# Fitting a minibinder to a phage tail protein

Target, a phage tail protein or one domain of it: MLHFDLDWQQLRGVATELEASEKQFKAALSRACNRTAATLRKMSGRGLKDELQLRTMAAMRKRLKSIRLRTRQQGVVLWYGLNDLPVSSFKGRAKQTSDGATFRDQKFDGAFVGRSTVKGKRTVFKRAGKARLPITEQLMPIKDKAEIFIEDEIFTQVEEIFWKHFERDIKARVKYFETSDRWA

Starting minibinder, 72 residues: EFNFALLIFLLKEILEEFEEGGDDDDEDIEEDFEELIEEELNEMDPDPEEREEYRREMEEEAKEALRAWKRR

Computed backbone of the complex, before any changes:
């Protein structure tokens, strides 16, 4: 969870100069949070695909949808939930060993190399018990690397991105719409 | 309708953002469009029948915005 402060007086000042209603101001803040989160998901996907050496964005896309931005008393909080990814998501080949399998620097005791039934990709499986089934695909942790990348490369841009979205939205709301919600 | 003017503006803003970002594919653009449409529908909070009617209209606008953007 990451936090940055907002200049609430400056945000309010922009809204006041545009003669925006309180409803328009609150809607613009909400939209700015949502648009900023979408922008961060896109930036993070591009950057983390390379940083983690992923084959495709498919599995990462689901992780990235957990990104949330919302206002708090004195700023904005960024929420990041990055669950582990299946070995098949990563570039490179798993290696069979006598007591398990390895992928990069990760060891999987009692595991074996196989192919995913969905995509046919080489990956690592482990049996739940002594029976042939069920088997589960083993996972690679991504949280520590992802958090460092986000803090260093992404979060440093969040305030600028938020301001850009807020200004664009509040200006457009005042230009194109009534002060009240259509459904209120 | 006046509501669609803001929607069209925001759809174009999304497209501009992808242009600045480089070689993204249509699927990524369509995901952002879907998110925007859901956000607008949630803000409007129409009854379920009206919600699906508005969704269809918004999706048509999004398709046209993407087509127009590709023609340029």

The target site is helical and rich in positive charge, including Arg31, Arg35, Lys42, Arg61, Arg168 and Arg173, with a less polar patch at Ala172 and Tyr176. The binder meets it with hydrophobic and acidic side chains from its first two helices.

All structures and binding outcomes here are computational estimates, not measurements. Each mutant is compared with the working design, the best so far. Below, residues belong to the binder unless marked as the target's.

## Mutant 1

What is the net effect of valine in place of Leu6 and aspartate in place of Gly21?

Prediction: A net loss in binding. Leu6 rests against target Ala172, Arg173 and Tyr176, while Gly21 grazes target Arg46. Shorter valine may fill the patch less well, but the mutant cannot be placed reliably, and either mutation could be responsible.

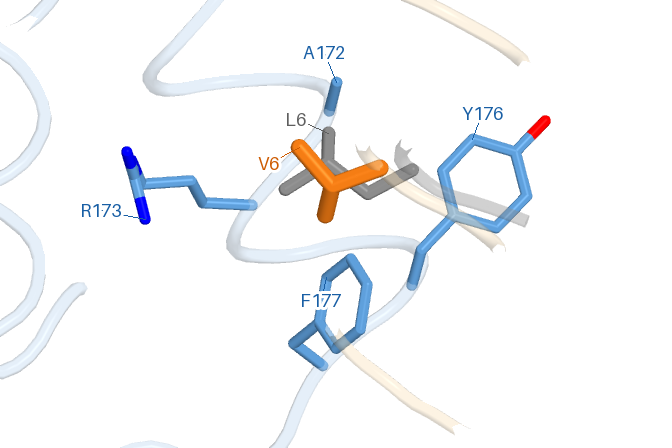
Valine (orange) in place of Leu6 (gray), overlaid on the working design's pose, with target Ala172, Arg173 and Tyr176 (blue). Each close-up shows one of several predicted models, with close polar atoms joined by dashes; the text goes by what most predictions agree on, which may be fewer bonds.

## Mutant 2

How do isoleucine in place of Leu10 and methionine in place of Phe18 affect binding strength?

Prediction: It decreases. Leu10 brushes target Arg31 and Asp169, and Phe18 lies against target Lys42. Both replacements stay hydrophobic, so shape may matter, though no dependable model of the complex shows how.

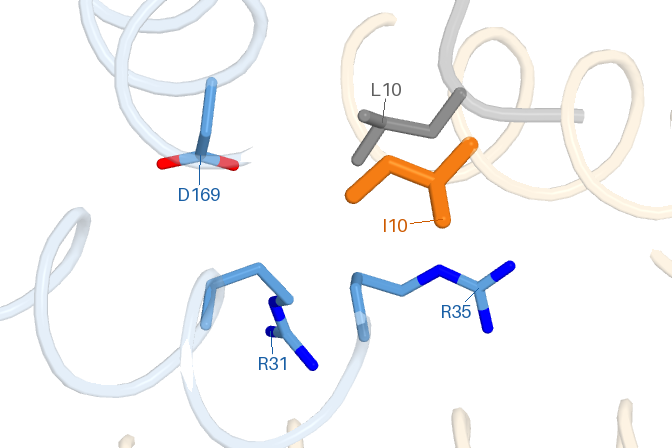
Isoleucine in place of Leu10, with target Arg31, Arg35 and Asp169.

## Mutant 3

In what direction, if any, does binding move with methionine in place of Phe4, tryptophan in place of Ile14 and aspartate in place of Phe18?

Prediction: Downward. Phe4 has no lasting target contact, but Ile14 leans on target Arg35 and Phe18 on target Lys42. The new arrangement is uncertain; tryptophan may crowd the interface, and aspartate offers little packing surface.

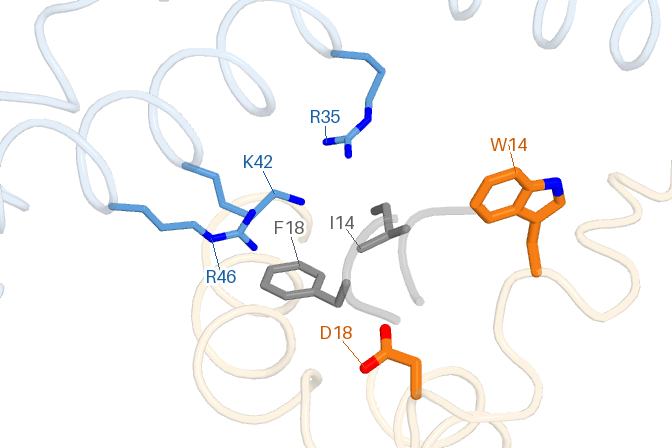
Tryptophan in place of Ile14 and aspartate in place of Phe18, overlaid beside target Arg35, Lys42 and Arg46.

## Mutant 4

Does tryptophan in place of Glu13 weaken or strengthen the binder's grip?

Prediction: Neither; it is essentially unchanged. Glu13's salt bridge to target Arg168 gives way to ring packing against target His165 and Arg168, apparently an even trade. The working design keeps glutamate.

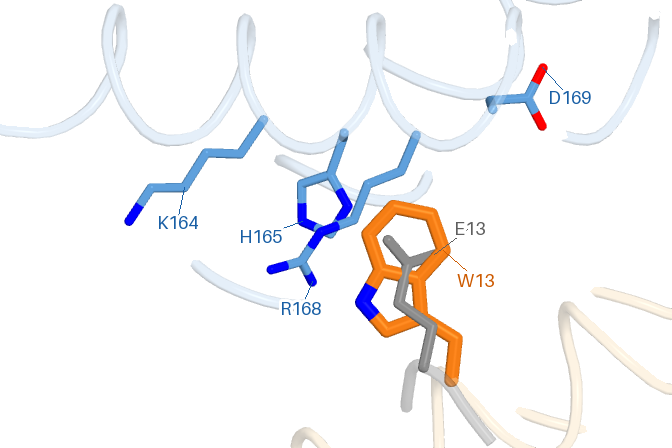
Tryptophan in place of Glu13, with target His165 and Arg168.

## Mutant 5

Do glutamate in place of Gly21 and aspartate in place of Glu40 cost any binding?

Prediction: Yes, binding is lost. Gly21 skims target Arg46, and Glu40 forms a salt bridge with target Arg31. Aspartate keeps the charge but may lack the reach, although the new contacts are unresolved and neither mutation is tested alone.

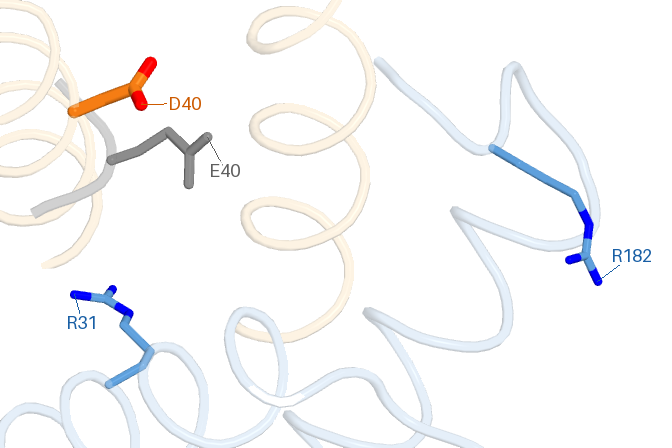
Aspartate in place of Glu40, with target Arg31 and Arg182.

## Mutant 6

What is the net effect of proline in place of Glu35?

Prediction: A net loss in binding. Glu35 makes only glancing contact with target Asn34, and the mutant has no trustworthy placement. Proline lacks a backbone hydrogen-bond donor and probably disturbs the binder's second helix.

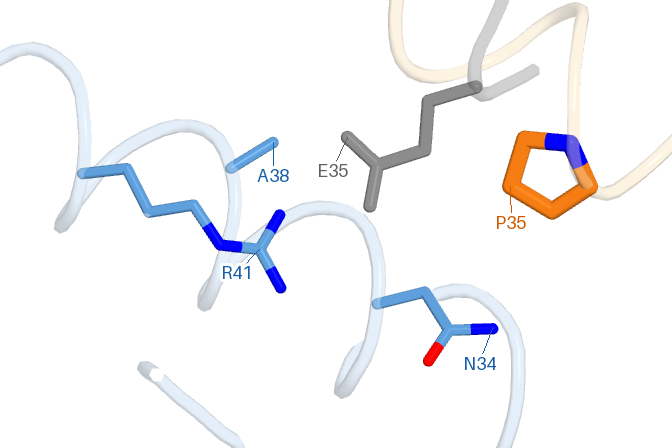
Proline in place of Glu35, overlaid beside target Asn34, Ala38 and Arg41.

## Mutant 7

How does proline in place of Ala5 affect binding strength?

Prediction: It increases greatly, and this becomes the working design. Both residues sit against target Tyr176, so the contact partner alone does not explain the gain. Proline often suits a helix's first turn, and its ring may fit the tyrosine more snugly.

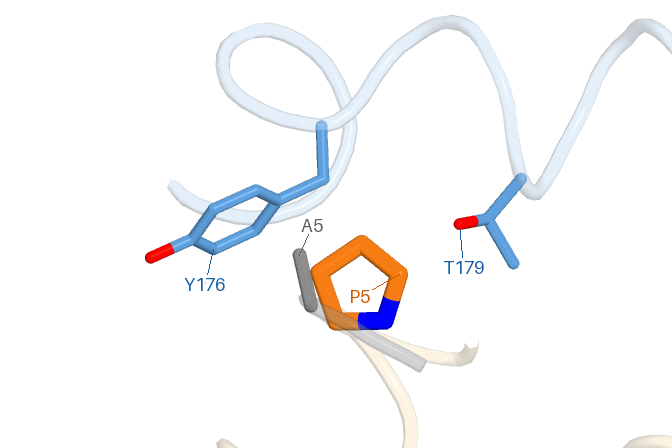
Proline in place of Ala5, with target Tyr176 and Thr179.

## Mutant 8

Which way, if any, do glutamate in place of Asp25 and arginine in place of Glu39 move binding?

Prediction: Sharply downward. Loop residue Asp25 pairs with target Arg61, while Glu39 pairs with target Arg31 and hydrogen-bonds to target Asn34. The mutant's contacts are uncertain, but repulsion from the new arginine is a plausible contributor.

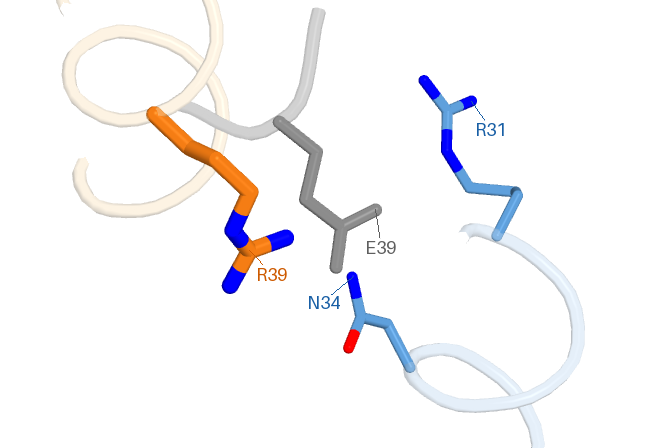
Arginine in place of Glu39, overlaid beside target Arg31 and Asn34.

## Mutant 9

Do tyrosine in place of Asp25, arginine in place of Glu35 and tyrosine in place of Glu39 weaken or strengthen the grip?

Prediction: They weaken it greatly. In the working design these acids form salt bridges with target Arg61, Arg41 and Arg31, respectively. No convincing complex emerges, probably because none of the replacements can supply that negative charge.

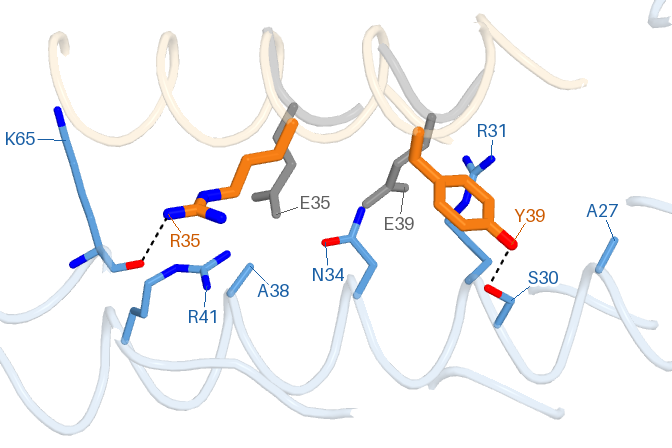
Tyrosine in place of Glu39 and arginine in place of Glu35, with target Arg31, Asn34 and Arg41.

## Mutant 10

Do glutamine in place of Glu1 and valine in place of Leu6 cost any binding?

Prediction: Yes, binding is lost. Position 1 has no steady target partner either way. Position 6 shifts from target Ala172 and Arg173 to target Tyr176 and Glu178, suggesting, alongside mutant 1, that leucine's reach matters.

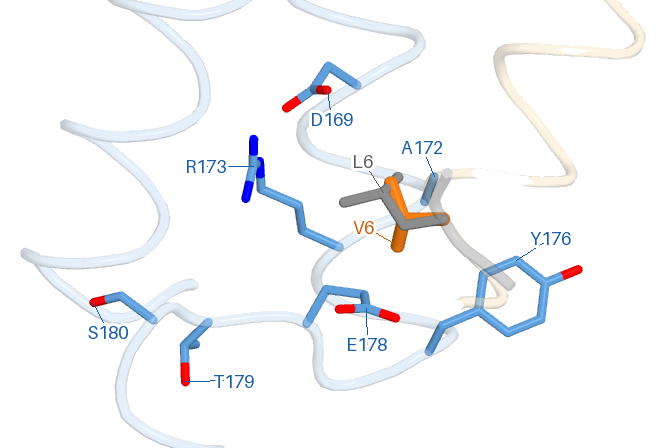
Valine in place of Leu6, with target Ala172, Arg173, Tyr176 and Glu178.

## Mutant 11

What is the net effect of arginine in place of Glu17 and tyrosine in place of Glu39?

Prediction: A large loss in binding. Glu17 pairs with target Arg35 and Lys42 and hydrogen-bonds to target Thr39; Glu39 engages target Arg31 and Asn34. The mutant's position is unresolved, but removing both acids and adding positive charge likely undermines this network.

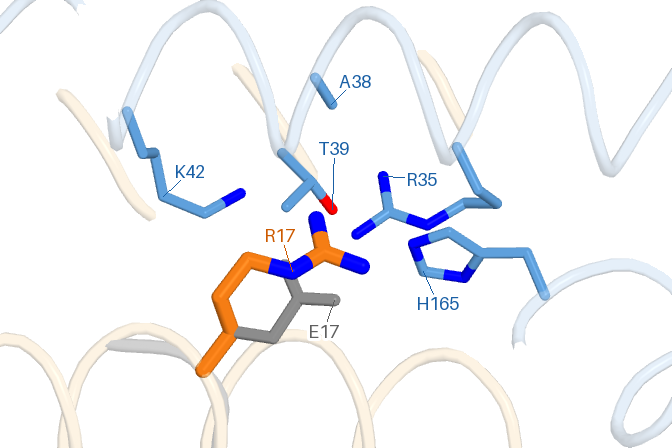
Arginine in place of Glu17, overlaid beside target Arg35, Thr39 and Lys42.

## Mutant 12

How do aspartate in place of both Leu10 and Ile14, and isoleucine in place of Asp28, affect binding strength?

Prediction: It decreases greatly. Leu10 and Ile14 lie along target Arg31 and Arg35, and Asp28 pairs with target Arg61. Without a reliable model the cause is unclear, but the added acids apparently cannot make up for lost packing and a lost salt bridge.

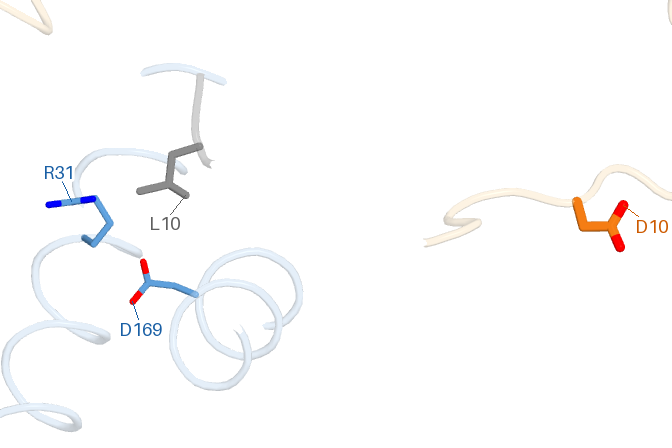
Aspartate in place of Leu10, overlaid beside target Arg31 and Asp169.

## Mutant 13

Which way, if any, do serine in place of Asn3 and leucine in place of Glu35 move binding?

Prediction: It stays about level, and neither mutation is kept. Position 3 remains without a steady partner, and Leu35 merely brushes target Arg41, losing the salt bridge. New contacts may compensate: Leu6 reaches target Tyr176, and Glu16 pairs with target Arg168.

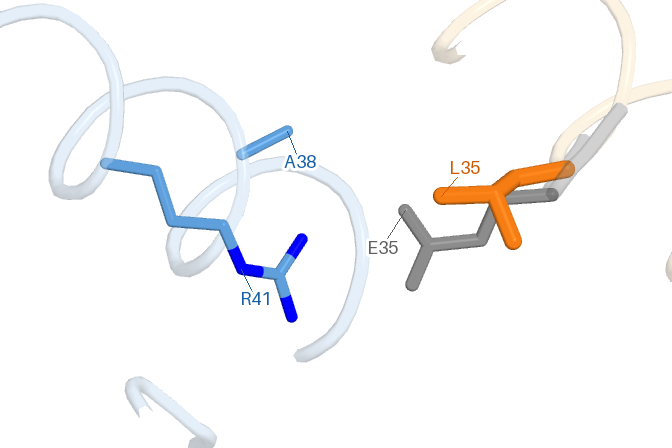
Leucine in place of Glu35, with target Ala38 and Arg41.

## Mutant 14

Do tryptophan in place of Glu13 and isoleucine in place of Tyr54 weaken or strengthen the grip?

Prediction: They weaken it greatly. Trp13 again trades a salt bridge for packing against target His165 and Arg168. Elsewhere, Glu35 loses target Arg41, and Glu40 switches from target Arg31 to target Arg173. Position 54, in the third helix, has no stable target contact. Since tryptophan alone is neutral in mutant 4, Tyr54 may support the binder's fold, though that comparison lacks Pro5.

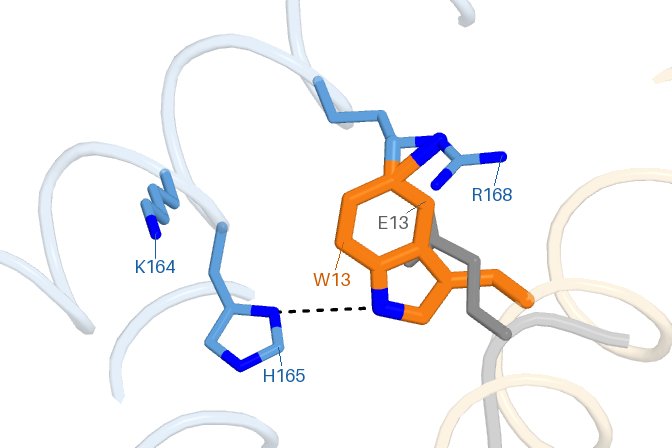
Tryptophan in place of Glu13, with target Lys164, His165 and Arg168.

## Mutant 15

Do phenylalanine in place of Leu10, leucine in place of Gly21 and glycine in place of Asp23 cost any binding?

Prediction: No, binding improves, and all three are carried forward. Phe10 keeps contact with target Arg31 and also lies against target Asp169 and Arg173; aromatic rings often suit arginine. Where Gly21 only grazes target Arg46, Leu21 makes a backbone hydrogen bond to it and rests on target Lys42, which Phe18 leaves. Gly23 lightly touches target Arg46. Elsewhere, Glu20 gains a salt bridge to target Lys164. No single mutation can be credited.

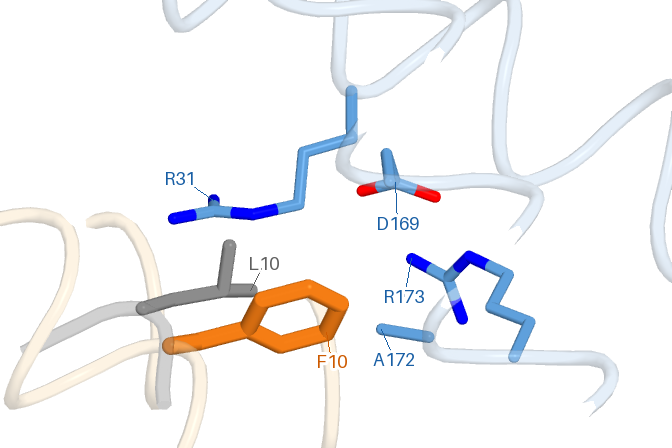
Phenylalanine in place of Leu10, with target Arg31, Asp169 and Arg173.

## Mutant 16

What is the net effect of phenylalanine in place of Leu7 and alanine in place of Gly22?

Prediction: A net gain in binding, and both are kept. Their own contacts do not explain it: position 7 still has no steady partner, and loop position 22 retains its backbone hydrogen bond to target Arg46. The binder may settle differently, as Glu13 gains a salt bridge to target Arg31 while Leu36 leaves that arginine.

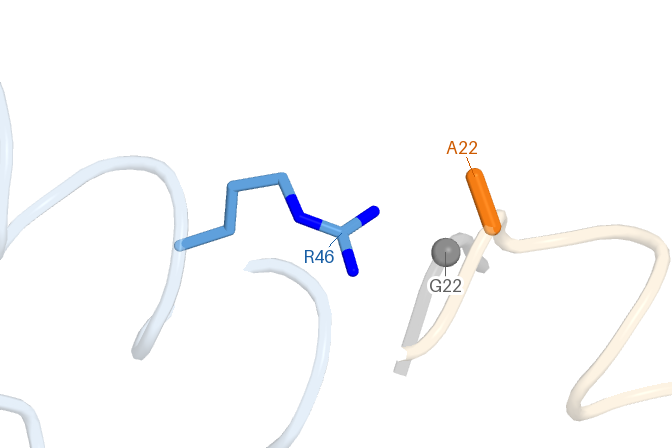
Alanine in place of Gly22, with target Arg46.

## The final design and what the target wants

Mutant 16 is the best overall, with a confidently modelled interface and far better predicted binding than the start. It carries Pro5, Phe7, Phe10, Leu21, Ala22 and Gly23.

Final sequence: EFNFPLFIFFLKEILEEFEELAGDDDEDIEEDFEELIEEELNEMDPDPEEREEYRREMEEEAKEALRAWKRR

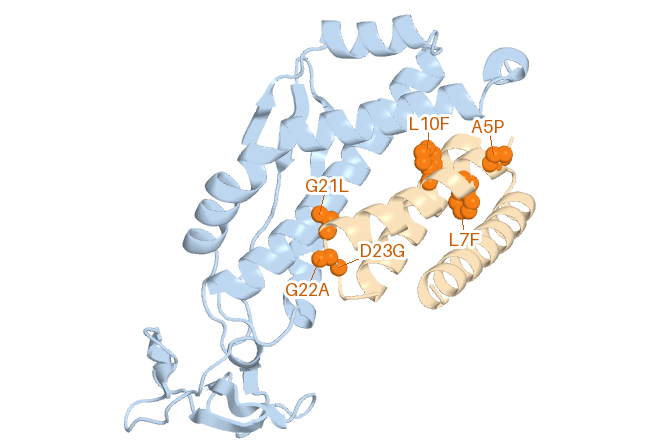
The final complex, target pale blue and binder pale orange, with side chains that differ from the start as orange spheres.

The predictions favor a hydrophobic face on the first helix. Proline at position 5, against target Tyr176, is the one individually isolated gain. Leu6, Phe9 and Phe10 cover the surface around target Ala172 and Arg173, and Leu21 meets target Lys42.

They also favor acids facing the target's arginines: Glu13 for target Arg31 and Arg168, Glu17 and Asp32 for target Arg35, Asp25, Glu27 and Asp28 for target Arg61, Glu39 for target Arg31, and Glu43 for target Arg173.

They disfavor proline at position 35. Judging from combined mutations, they also argue against shortening Leu6, putting acids at 10 and 14, removing the acids at 17 and 39, or replacing Tyr54 with isoleucine.